Q: A tryptophan on one of the target's helices meets both a glutamine and a phenylalanine of this minibinder. The target is a DNA gyrase inhibitor from Bacillota.

Target sequence: MVDITIEKIPTHRIAYIRQIGPYGINNVQTMENIKKWAKSNDLFNDESIIFGIAQDNPKTTKPENCRYDTCIVVSKDYLLTDEYVREGYITGGKYVVFKINHTAEAVQKAWNDIFPELLRQGYQFDETRPILERYIVKMVNNHYCEICVPVY

Starting binder: SLPEMTEEELEELERIVRAIIAEYKRAAAEEAGEPVPEYEEDELDFRAATQGQFSEGFQLMYRLMLFLNRVRPRLSEEQQEEVQDTIREILDAN

How certain is our picture of the pair?

A: The structures and outcomes all come from a computational model, so they are plausible predictions that no measurement has verified.

Q: Binder Phe54 rests against target Tyr23, Ala54 and Pro58. Say we engineer F54L into the binder. Gain, loss, or no real change in binding?

A: A predicted loss. Leucine reaches only Pro58 of those three, which suggests that spanning this patch takes a broad ring.

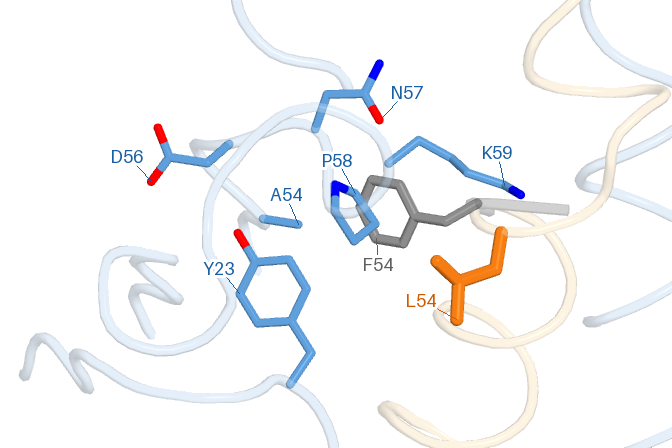
F54L near target Tyr23, Ala54 and Pro58, with the old side chain gray, the new one orange and target residues blue. These views use one predicted model apiece and draw its polar contacts as dashes; the text goes by what most predictions agree on, which may be fewer bonds.

Q: Binder Phe58, in helix 3, nestles among target Trp111, Ile114, Phe115 and Ile131. Will F58L let the binder engage more strongly?

A: No, much less strongly, by prediction. The model finds no reliable placement for this variant. Leucine probably underfills that hydrophobic pocket.

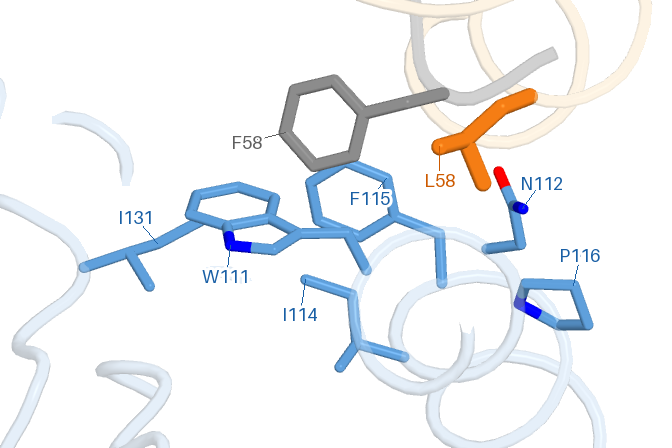
F58L beside target Trp111, Ile114, Phe115 and Ile131.

Q: Binder Gln59 hydrogen-bonds to target Asn57 and touches Lys59, binder Leu66 meets target Phe125 and Glu127, and binder Arg88 meets target Arg120. If we introduce Q59G+L66Q+R88G, should we expect improvement?

A: No, expect a decline. Gln66 hydrogen-bonds to target Glu127 but leaves Phe125, the glycines offer almost no contact, and the binder shifts. Any of these changes could contribute.

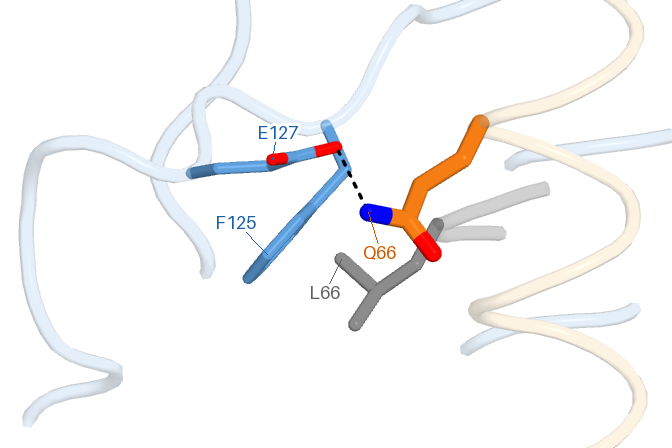
L66Q with target Phe125 and Glu127.

Q: Binder Met61 lies against target Phe115 and Pro116. In binder helix 4, Arg88 meets target Arg120 and Leu91 grazes target Leu119. How does predicted affinity change with M61Q+R88E+L91A?

A: It falls sharply, although Gln61 bonds to the backbone of target Asn112 and Glu88 forms a salt bridge with target Arg120. The binder shifts, and its Leu66 and Ala91 lack steady partners. Putting a polar amide against a hydrophobic patch may be costly, but no replacement is isolated here.

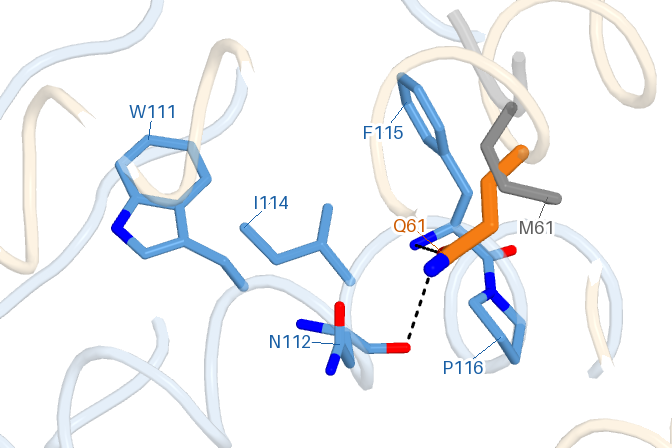
M61Q near target Asn112, Phe115 and Pro116.

Q: Binder Ala49 has no steady partner, Phe58 fills its pocket, and Gln59 bonds to target Asn57. With A49Q+F58L+Q59S, is binding tightened or loosened?

A: Loosened, by the look of the model. Leu58 keeps only target Phe115, and neither Gln49 nor Ser59 holds a contact in the shifted complex. That fits an underfilled pocket, though the contacts don't explain why F58L alone fares worse.

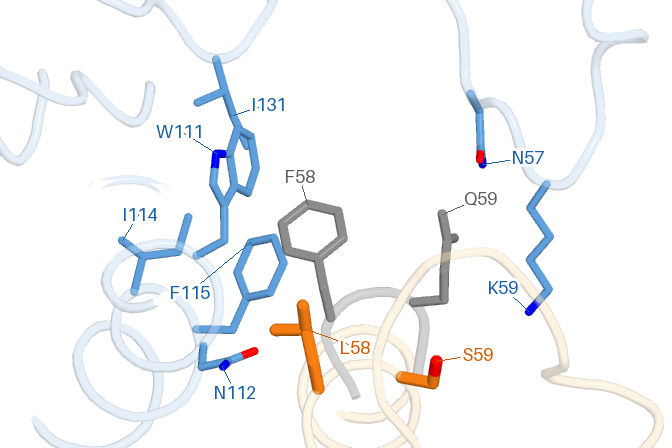
F58L and Q59S with target Asn57, Lys59, Trp111 and Phe115.

Q: Say we make Q59M alone, replacing the glutamine that meets target Asn57 and Lys59. Gain, loss, or no real change?

A: A large predicted loss. Methionine still touches Lys59 but loses the bond to Asn57. The binder moves, drawing its Phe54 off target Tyr23 and Ala54. Glycine and serine lose that bond too, so the amide probably helps position helix 3.

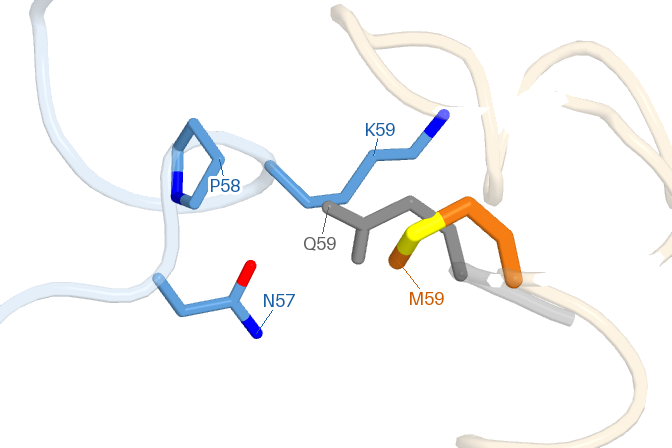
Q59M beside target Asn57, Pro58 and Lys59.

Q: Binder Gln51, in helix 2, only brushes target Gln108. Will Q51Y strengthen engagement?

A: No, weaker binding is expected. Tyrosine merely skims target Gly24, while binder Phe54 loses target Ala54. The added bulk seems to disturb a neighbor without finding a partner.

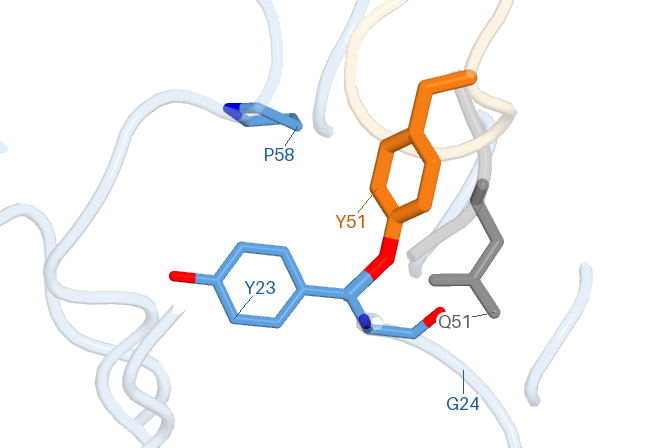
Q51Y near target Tyr23, Gly24 and Pro58, with the old binder overlaid on the new pose.

Q: Binder Arg72 leans on target Gln124. Should we expect R72H to improve things?

A: No, expect no meaningful change. Histidine keeps that contact and adds a hydrogen bond, perhaps worth little where water competes for the same groups. The starting binder remains the best design so far.

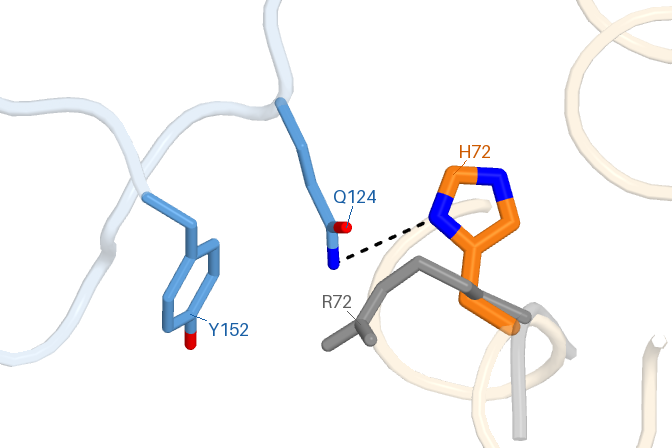
R72H with target Gln124 and Tyr152.

Q: Binder Gly52, in helix 2, lightly contacts target Gln108, Trp111 and Asn112. Describe the change in predicted affinity from G52L.

A: Predicted affinity rises, making this the best design so far. Leucine settles against Gln108 and Trp111. The binder shifts, bringing its Tyr24 to target Asn112 and Pro116, and its Val36 to target Ala104. Both the added packing and the repositioning may help.

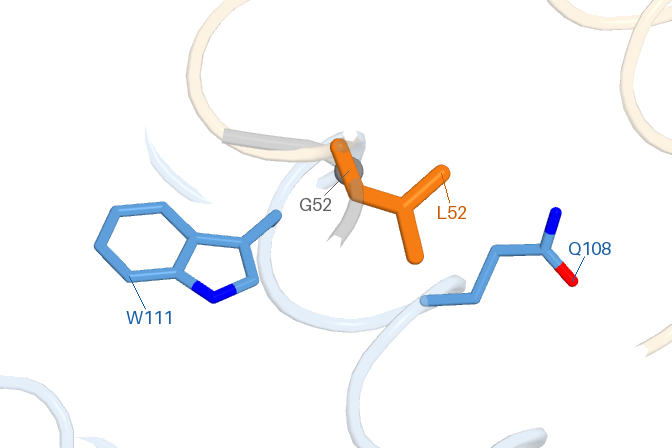
G52L beside target Gln108 and Trp111.

Q: In that design, binder Gln53 touches target Trp111, binder Tyr62 spans target Phe115 and Phe125, and binder Ile87 meets target Leu119. With Q53W+Y62M+I87Y, is binding tightened or loosened?

A: Greatly loosened, according to the model, which gives no dependable arrangement to read contacts from. The larger rings may crowd the interface, and methionine may cover the two phenylalanines poorly, but the blame cannot be assigned. The G52L variant stays the best design so far.

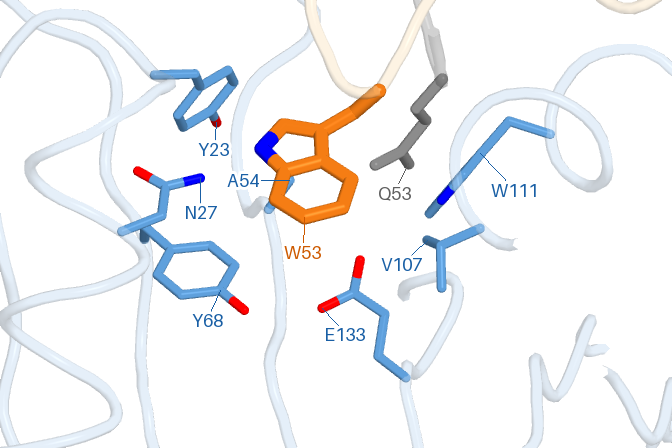
Q53W near target Tyr23, Tyr68, Trp111 and Glu133.

Q: Binder Tyr24, in helix 1, bonds to the backbone of target Asn112. The binder's loop residue Phe46 touches target Met31 and Tyr135, and its Leu52 covers target Gln108 and Trp111. Say we engineer Y24R+F46G+L52G. Gain, loss, or no real change?

A: A predicted gain, and all three replacements carry forward. Arg24 and the restored Gly52 make only faint contact, but the Gly46 backbone hydrogen-bonds to target Asn27, Glu133 and Tyr135. Binder Glu41 also gains bonds to target His102 and His143. Glycine may let the loop lie closer, though its share cannot be separated from the others.

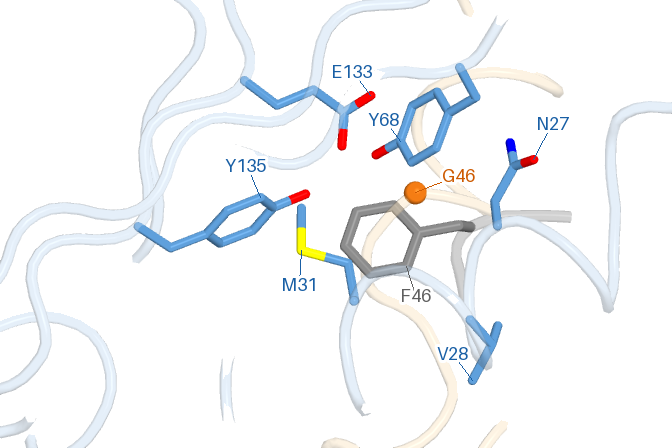
F46G with target Asn27, Met31, Glu133 and Tyr135.

Q: Binder Phe54 now meets target Tyr23, Ala54, Asn57 and Pro58. Binder Met61 covers target Phe115 and Pro116, and binder Arg72 touches target Gln124. Will F54Y+M61I+R72Q let the binder engage more strongly?

A: No, far weaker binding is predicted. Tyr54 adds hydrogen bonds to the backbone of target Ala54 and Asp56, but Ile61 loses Pro116, Gln72 has no lasting partner, and binder Phe58 parts from target Phe115. Disturbed packing may outweigh the new bonds, though no single replacement can be blamed.

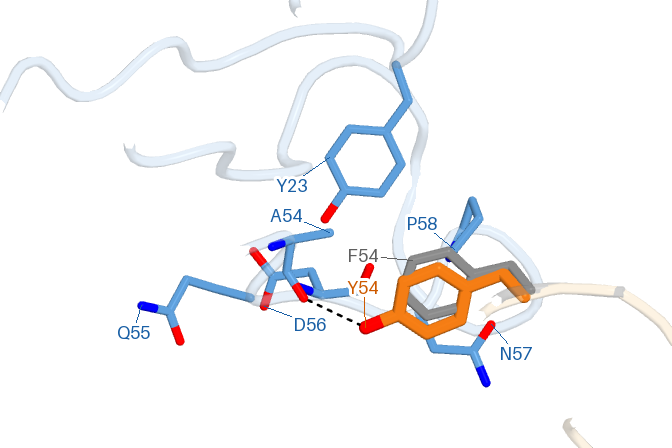
F54Y beside target Tyr23, Ala54, Asp56, Asn57 and Pro58.

Q: Binder Met5 sits in a loop near the start of the chain, with no steady hold on the target. If we introduce M5L, should we expect the binder to improve?

A: Yes, improvement is expected, and this becomes the best design so far. Leu5 has no steady partner either. Elsewhere, binder Glu41 rests against target His143, and binder Arg88 gains target Leu119 as binder Met65 loses it. These contacts don't clearly explain the gain.

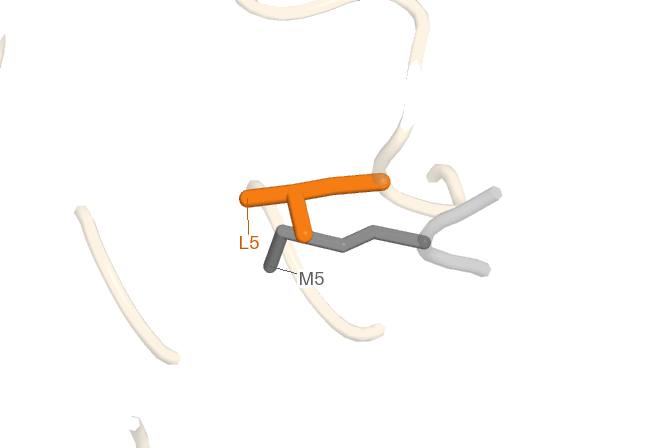
M5L, with no target residue close enough to be drawn.

Q: Binder Ala49, in helix 2, now bonds through its backbone to target Trp111 and lies against that residue and Glu133. Describe the change in predicted affinity from A49L.

A: Predicted affinity falls. Leucine keeps the backbone bond and reaches target Val107, Glu133, Tyr135, Cys145 and Ile147, but binder Glu41 loses target His102 and His143. Making room for the larger side chain may displace the preceding loop.

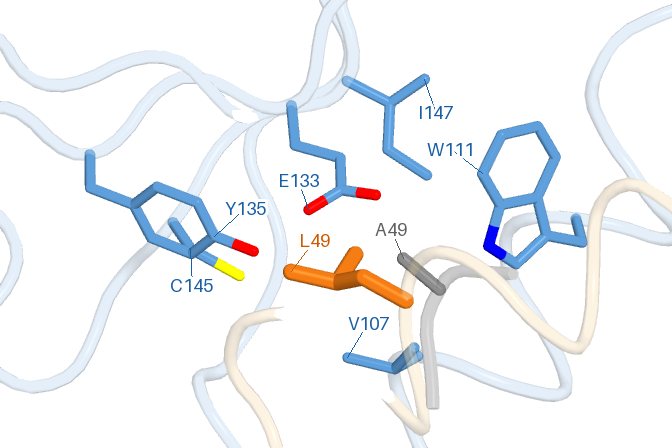
A49L among target Val107, Trp111, Glu133, Tyr135, Cys145 and Ile147.

Q: Binder Phe58 still sits among target Trp111, Ile114, Phe115 and Ile131. With F58I, is binding tightened or loosened?

A: Much loosened, by the look of the prediction. Isoleucine retains Trp111 and Phe115 but misses Ile114 and Ile131. Like leucine, it is hydrophobic yet seems to lack the ring's reach and flat shape.

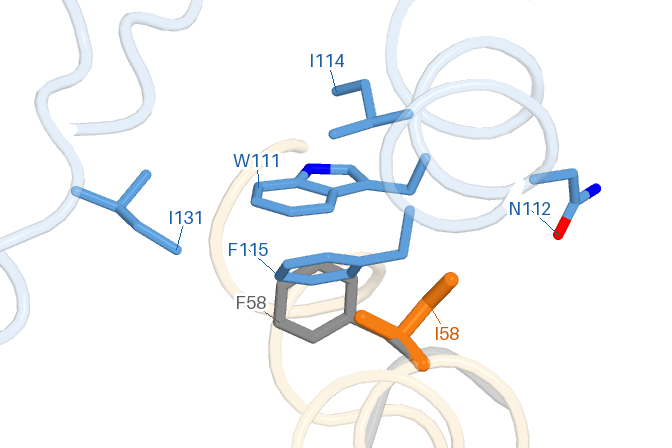
F58I beside target Trp111, Ile114, Phe115 and Ile131.

Q: Which design comes out best overall?

A: The one carrying M5L+Y24R+F46G, with position 52 back at glycine. It is predicted to bind far better than the start, and its interface is modelled with confidence.

Final binder: SLPELTEEELEELERIVRAIIAERKRAAAEEAGEPVPEYEEDELDGRAATQGQFSEGFQLMYRLMLFLNRVRPRLSEEQQEEVQDTIREILDAN

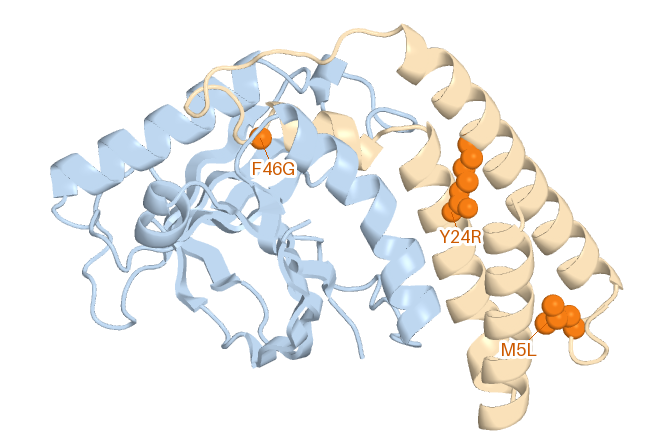
The whole final complex, with the target pale blue, the binder pale orange and the side chains that differ from the start as orange spheres.

Q: So what does this target want from a binder?

A: The predictions favor phenylalanine at binder position 58, filling the pocket beside target Trp111 and Phe115, and another at 54, spanning target Tyr23 and Pro58. They also favor glutamine at binder position 59, bonded to target Asn57. Binder Met61, Tyr62 and Met65 cover the hydrophobic surface around target Phe115 and Phe125, though no variant isolates their contributions.

Small residues appear to suit the binder's loop and early helix 2. Alanine is favored over leucine at 49, and glycine at 46 comes with backbone bonds to the target and with binder Glu41 reaching the target's histidines.

The predictions argue against smaller aliphatic side chains at binder positions 54 and 58, losing the amide at 59, and adding bulk at 49 or 51. They also caution against buying a new hydrogen bond or salt bridge at the cost of existing packing.